The chemical problem at this site is to cover a leucine-rich stretch of surface while also satisfying the arginines, histidines and threonines around it. The target is a transcriptional regulator with an XRE-family HTH domain from Actinophytocola, and the design is a 66-residue minibinder that meets it with two helices.

Target sequence: MAESLETAVTKAVGEELRRVREARGWSRAHFVKRLPSGIGDRTLLAYEHGVRQLTLSRLTELAEALEVDPATVVARGLQRARRRLDHLTLHVDLPALLNHDGPGRGKFRPMIQWARNSLIENPHGVAEIDTRVVRNLALFTGCTHHELAKYLAQFTPPPGDIEHEENPS

Starting binder: MSEEELARAEAEREAEELEDEQGFLQEILVARFKRKGKPPSDPEVQEALRRIRKVFALEIAEVLAS

Folding the sequences together gives this model.
Amino acid sequence: MAESLETAVTKAVGEELRRVREARGWSRAHFVKRLPSGIGDRTLLAYEHGVRQLTLSRLTELAEALEVDPATVVARGLQRARRRLDHLTLHVDLPALLNHDGPGRGKFRPMIQWARNSLIENPHGVAEIDTRVVRNLALFTGCTHHELAKYLAQFTPPPGDIEHEENPS
Amino acid sequence: MSEEELARAEAEREAEELEDEQGFLQEILVARFKRKGKPPSDPEVQEALRRIRKVFALEIAEVLAS
Repeated sequence: MAESLETAVTKAVGEELRRVREARGWSRAHFVKRLPSGIGDRTLLAYEHGVRQLTLSRLTELAEALEVDPATVVARGLQRARRRLDHLTLHVDLPALLNHDGPGRGKFRPMIQWARNSLIENPHGVAEIDTRVVRNLALFTGCTHHELAKYLAQFTPPPGDIEHEENPS
Repeated sequence: MSEEELARAEAEREAEELEDEQGFLQEILVARFKRKGKPPSDPEVQEALRRIRKVFALEIAEVLAS
């Protein structure tokens, strides 16, 4: 089941509001009594679970009642939504990478040794790596995360080599 | 360097890191859509890329306003 990024953002901001409320030790019933709008426990639950979209006005009300900066809630919520993407994977055709004789071969030379090692664990010739692995490899290569992802993406295997690309949680 | 100048430099560095992360995730999504037979020109791919840009634009704005 694919989740849109906006749904993930709504859910992550709601989770951040819940985190802040719980950190203050407040139940939802206690918290809603402090809200000038008069929303109830069920409506707050819907916001916290991302089932109901937050307007800027509503977010501000909730954040101010929690005595936190609404901008900080948004920023942390967006970071949370971004981290949900850490489970995305990139598929890399290892022989294609090893045989590459074009732009970037010198700059990304450390990836050659990585690909050789990966073939031992992936004898079928395709490595499935998540975003965390790509970030770590970029550190070893001395390039930005984007630069490495762009380089590796050119070695994406054609459709039909992978039957399942979903990551159930 | 003043405290204010240090804070601004830190915010700018964080914004650059966020811009890099945006491009990184967009490349990953484009590659995943290609494996599903959807080229970058596909409206679904373009919508996903637009949503990522929106999320990061908001976060970058927050970092720079701090």

All the structures and outcomes here are computed, so each verdict reflects a predicted interface and not a measurement. Each round is compared with the current lead, initially the starting binder, and residues belong to the binder unless I assign them to the target.

Round 1 is D20S in helix 1, where the aspartate hydrogen-bonds to target T144 and to the backbone of target H145 and H146. Computed binding goes down. The variant has no reliable pose, but serine may be too short to replace a carboxylate at the start of that target helix.

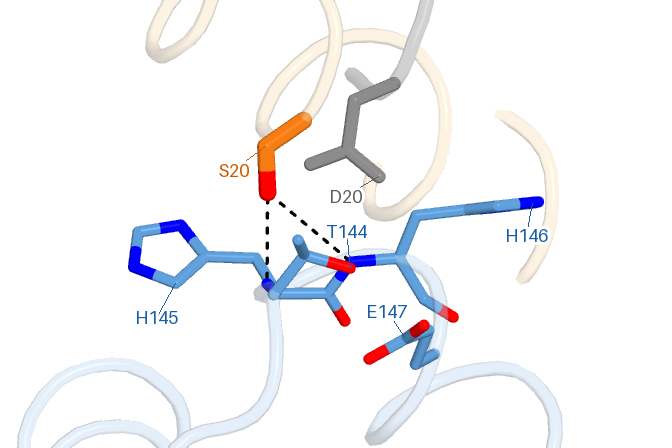
D20S beside target T144, H145 and H146, with the old side chain in gray, the new one in orange and target residues in blue. In every panel, a dashed line is a polar contact in that particular model; some don't hold up in repeat predictions, and the text doesn't count them.

Round 2 makes E21D, shortening a glutamate that forms a salt bridge with target R135 and a hydrogen bond with target H145. This lowers computed binding and leaves the binder's placement uncertain. Since the charge is preserved, altered reach or aspartate's poorer helix propensity is a likelier cause.

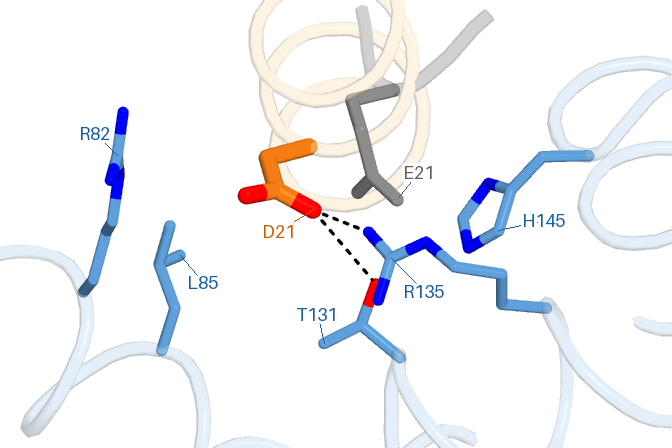
E21D with target R135, H145 and their neighbors.

Round 3 combines E21Q/K34W. E21 has the same polar partners, while K34 only grazes target P159. Computed binding drops, with no dependable pose to inspect. Either the lost charge or the bulky tryptophan could be responsible.

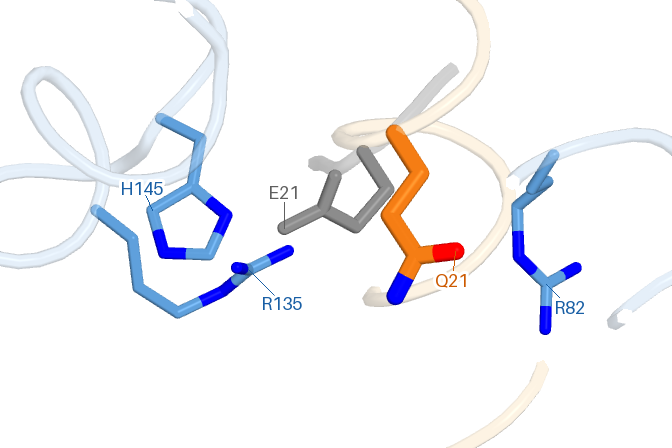
E21Q near target R82, R135 and H145.

Round 4 moves to helix 2 with E62V, replacing a glutamate that has no consistent target contact. Computed binding goes up sharply, and this becomes the current lead. V62 rests against target A71, suggesting that a compact nonpolar group suits this part of the target helix better than a carboxylate that needs water.

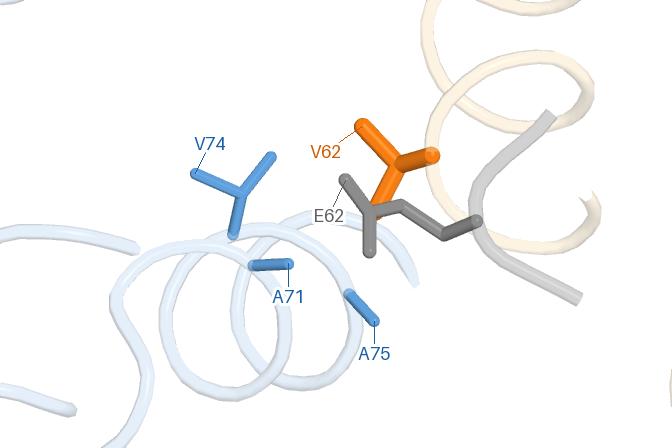
E62V facing target A71, V74 and A75.

In round 5, K54R changes another helix 2 residue without a steady partner. Computed binding barely moves, and K54 stays. The arginine finds no lasting contact either, which probably explains the indifference.

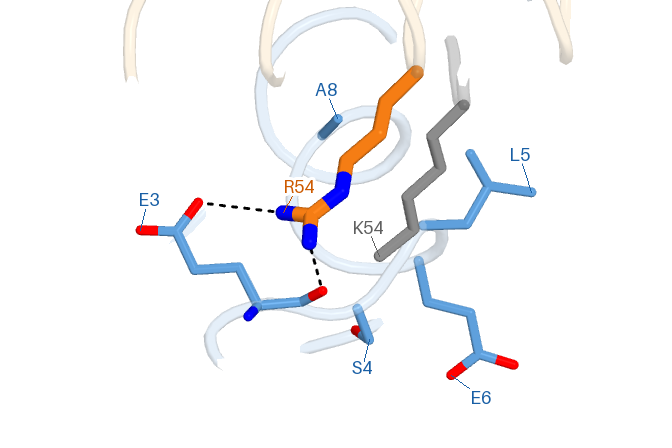
K54R near target E3, L5 and E6.

Round 6 tries G23E, at a helix 1 glycine that just brushes target H146. The result is a fall in computed binding. E23 lies against that histidine and hydrogen-bonds to it, but D20 loses its bond to the same residue's backbone, so the new interaction may come at the expense of a better one.

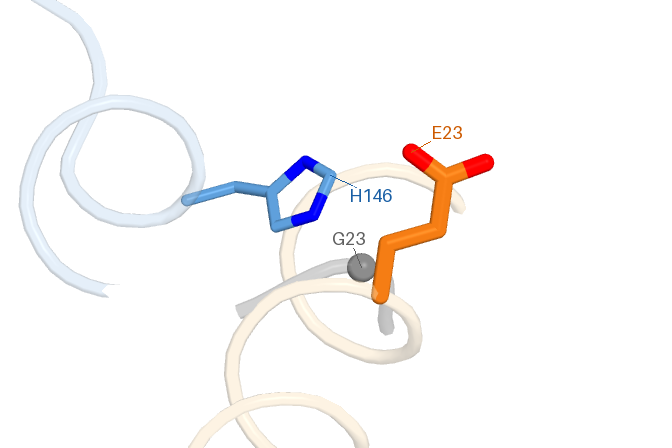
G23E next to target H146.

Round 7 pairs A31T/I52F. A31 in helix 1 lightly contacts target L90, A153 and T156, and I52 in helix 2 leans on target L5. Computed binding goes down steeply, and no trustworthy pose emerges. Both replacements are larger, so crowding is plausible, though neither is tested alone.

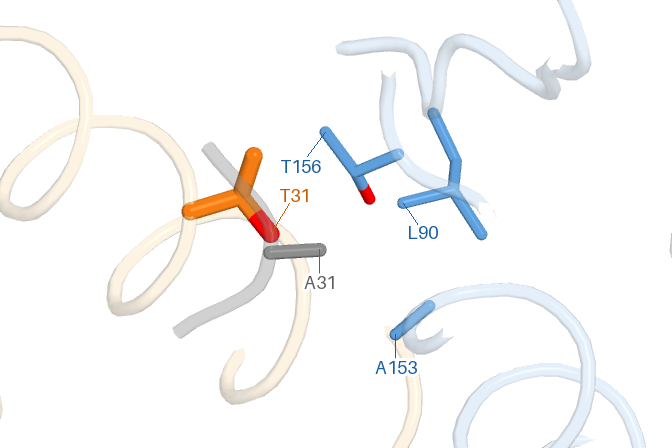
A31T among target L90, A153 and T156.

Round 8 is F24M, at a helix 1 residue nestled among target T131, V134, R135, H145 and A149. Computed binding rises by a wide margin, making F24M/E62V the current lead. Methionine touches the same residues, so the contacts alone do not explain the gain. Its flexible chain may fit this pocket more comfortably than a rigid ring.

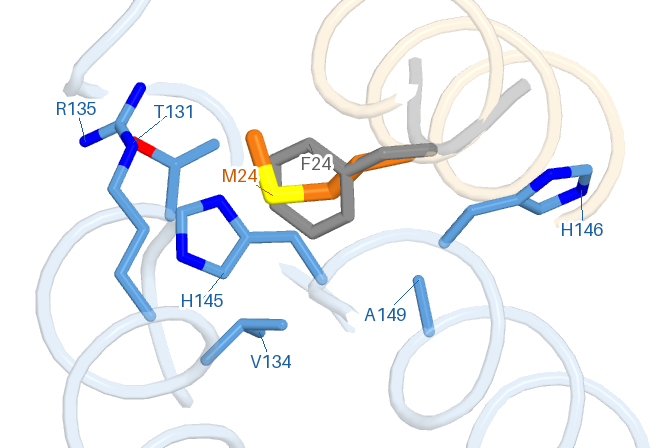
F24M surrounded by target T131, V134, R135, H145 and A149.

Round 9 repeats G23E on this lead, where the glycine still skims target H146. Computed binding is essentially unchanged, so the glycine stays. E23 makes the same contacts as before, but D20 now keeps its backbone bond, which fits the idea that losing it caused the earlier penalty.

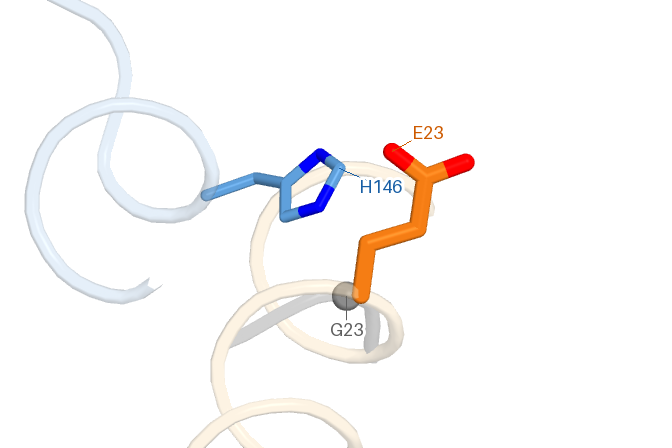
G23E and target H146 in the round 9 variant.

Round 10 puts G37I in the loop between the helices, where the glycine scarcely reaches target P159. Computed binding falls a long way. I37 gains no steady partner and the binder shifts: L29 meets target L88 and V63 meets target A81 and R82, while V55 leaves target L5 and V9 and E59 loses its salt bridge to target R82. The loop may need a backbone shape that glycine allows and isoleucine resists.

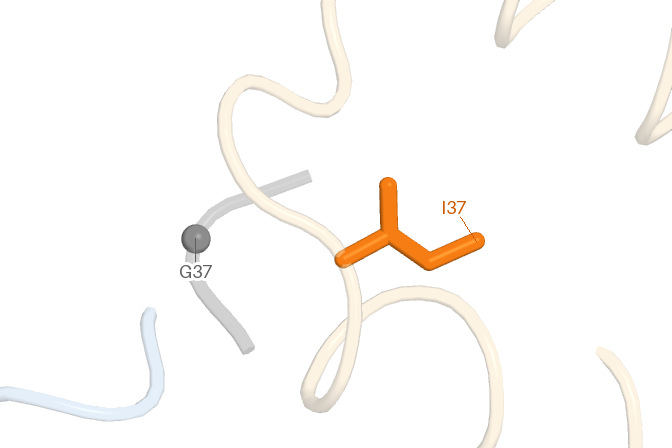
G37I, with the old binder laid onto the new pose and no target residue close enough to draw.

Round 11 brings D20E/R35Y. D20 holds the backbone of target H145 and H146, and R35, late in helix 1, lies against target H91 and T156. There is a large drop in computed binding. Without a credible pose, this round alone cannot assign the blame.

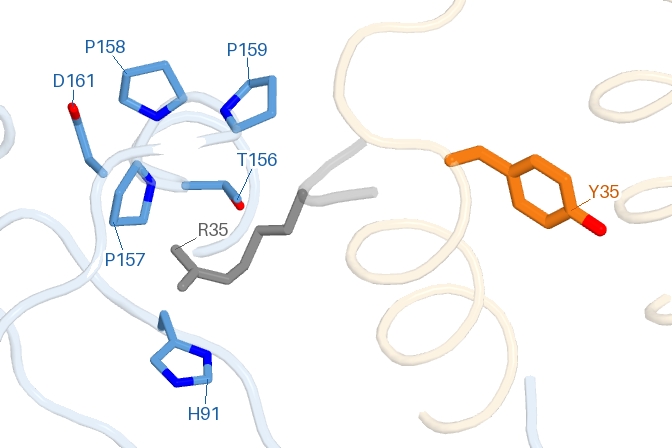
R35Y near target H91 and T156, with the variant laid onto the earlier design's pose.

Round 12 tests K36Y, at a lysine near the end of helix 1 that makes only glancing contact with target M1. Computed binding plunges, and the complex cannot be placed with confidence. So slight a contact does not explain this, although a disturbed turn into the loop might.

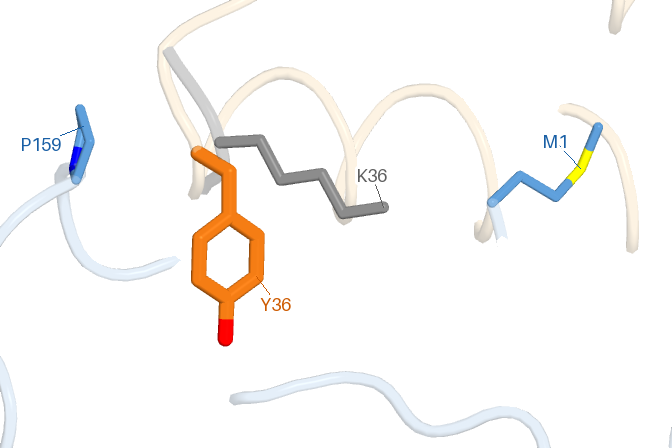
K36Y near target M1 and P159, with the variant laid onto the earlier design's pose.

Round 13 takes R35Y alone, again replacing the arginine on target H91 and T156. Computed binding holds level, and the mutation is not kept. Tyrosine retains both partners and adds target P157 and I162. A31 also settles onto target A153, but R32 loses a hydrogen bond to the backbone of target T89, so gains and losses may cancel. This implicates D20E in round 11, alone or in combination, perhaps because glutamate is too long for that spot.

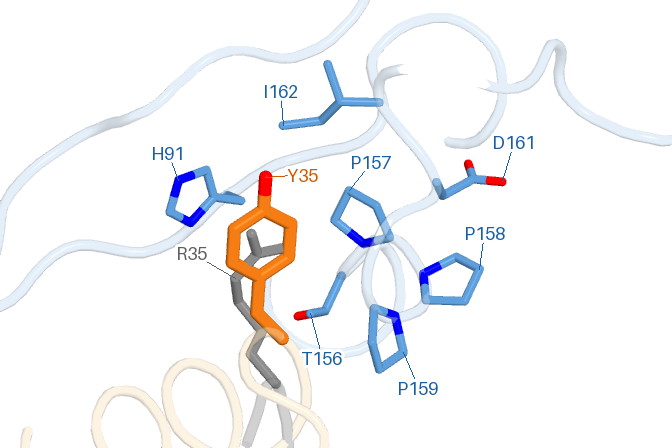
R35Y alongside target H91, T156, P157 and I162.

Round 14 is D20A/L25F, changing the aspartate beside target T144, H145 and H146 and a leucine that touches target L85. Computed binding stays about the same, and the current lead stands. A20 bonds to target H146 backbone to backbone, and F25 spans target L85 and T131. Elsewhere, L29 and I52 pick up target L88 and L85 respectively, while I52 and V55 leave target L5. The ring may offset the missing carboxylate, or this lead may depend little on it.

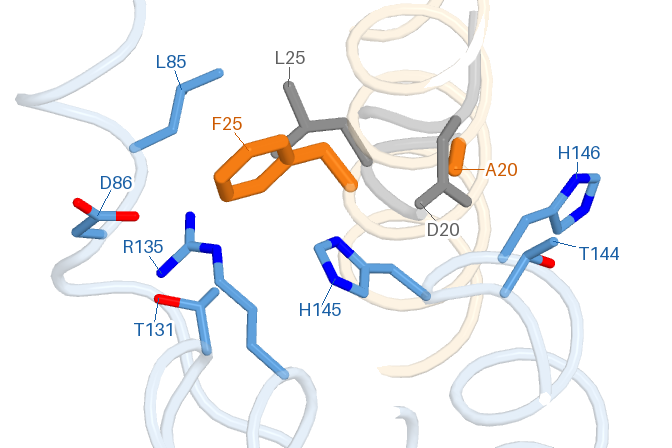
D20A/L25F with target L85, T131, T144, H145 and H146.

Round 15 swaps that same backbone-binding aspartate for its amide, D20N. No real change in computed binding follows, and D20 is retained. N20 touches target T144 without the backbone bonds, and V55 loses target L5. Those bonds therefore seem dispensable here, so the D20S penalty may reflect the weaker starting interface.

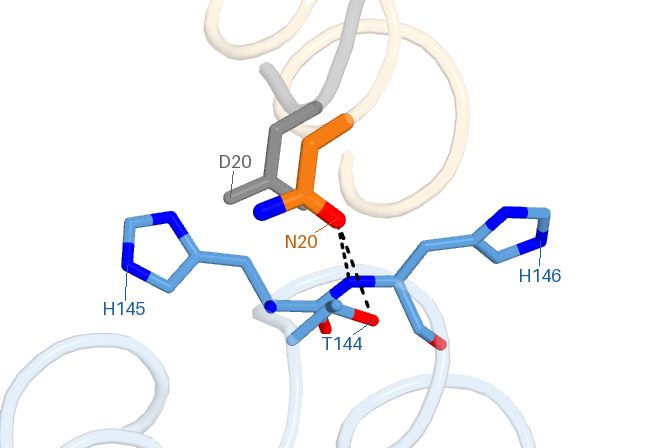
D20N beside target T144, H145 and H146.

Round 16 makes R35K/V55L, with R35 on target H91 and T156 and V55, in helix 2, on target L5 and V9. Computed binding goes up, and both mutations join the current lead. K35 keeps the arginine's partners, whereas L55 sits against target A81 and R82. I52 moves from target L5 to target L85, and I28 adds target T89. Closer packing along that target helix is a reasonable explanation, but neither mutation is isolated.

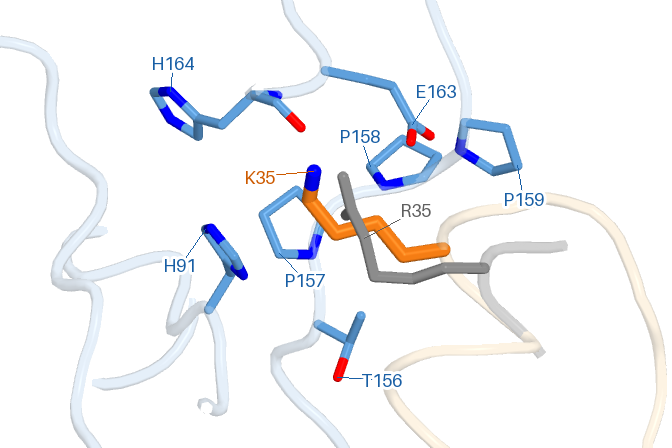
R35K with target H91, T156 and nearby loop residues.

Round 17 tries E27L in helix 1, where the glutamate lies along target H146, A149 and K150 and hydrogen-bonds to the histidine. Computed binding declines. Leucine covers the same residues but cannot make the hydrogen bond, so the polar tip probably matters, perhaps also for its charge near the target lysine.

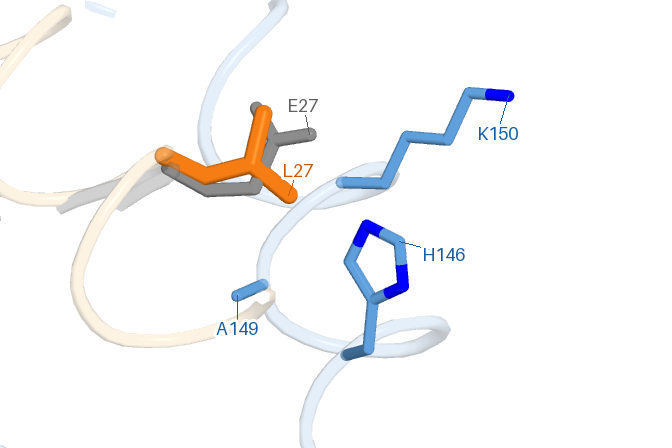
E27L against target H146, A149 and K150.

Round 18 is E21T, replacing the glutamate paired with target R135 and H145. Computed binding is about even, and E21 stays. Threonine hardly reaches either partner, so the salt bridge appears optional in this lead. The earlier losses at this position may owe more to the starting background or to the particular substitutions.

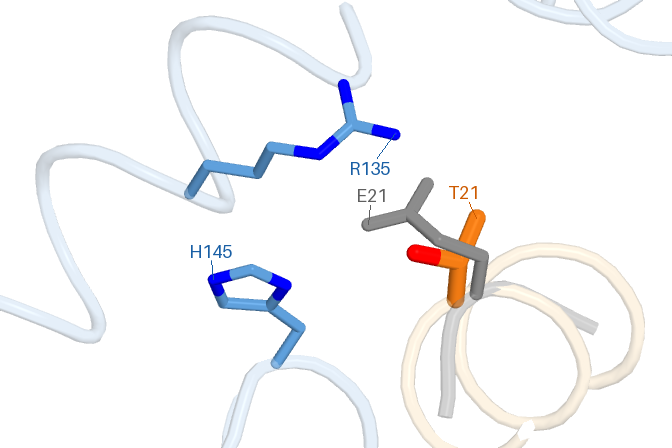
E21T near target R135 and H145.

The best design overall is the round 16 lead, F24M/R35K/V55L/E62V, with a confidently predicted interface and computed binding far above that of the start.

Final binder: MSEEELARAEAEREAEELEDEQGMLQEILVARFKKKGKPPSDPEVQEALRRIRKLFALEIAVVLAS

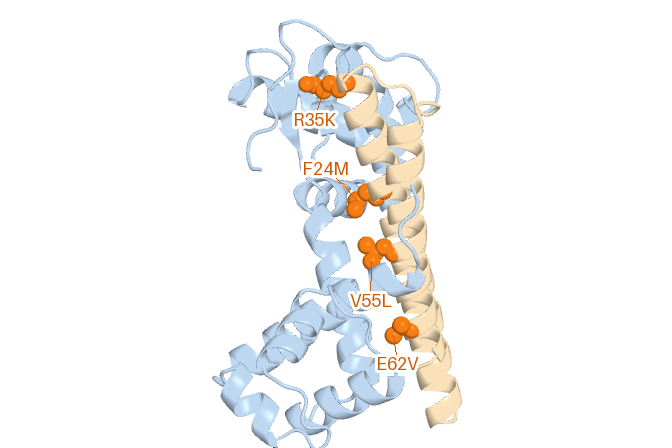
The whole final complex, with the target in pale blue, the binder in pale orange and the side chains that differ from the start as orange spheres.

On helix 1, the predictions favor methionine over phenylalanine at 24, in the pocket around target V134, H145 and A149, and a hydrogen-bonding glutamate at 27 for target H146. Nonpolar L25 and I28 cover target L85, L88 and L90, R32 bonds to target T89, and position 35 accepts several long side chains. D20 and E21 remain sensible polar choices, although the stronger leads tolerate some neutral replacements.

On helix 2, they favor a small hydrophobic residue at 62, which ends up on target A75, and leucine at 55, tested only together with K35. I52, F56 and L58 extend that nonpolar face along the target helix, while E59 pairs with target R82. The predictions argue against glutamate at 20, leucine at 27, enlarging 31 and 52 together, and placing tyrosine at 36 or isoleucine at 37, where the binder turns between its helices.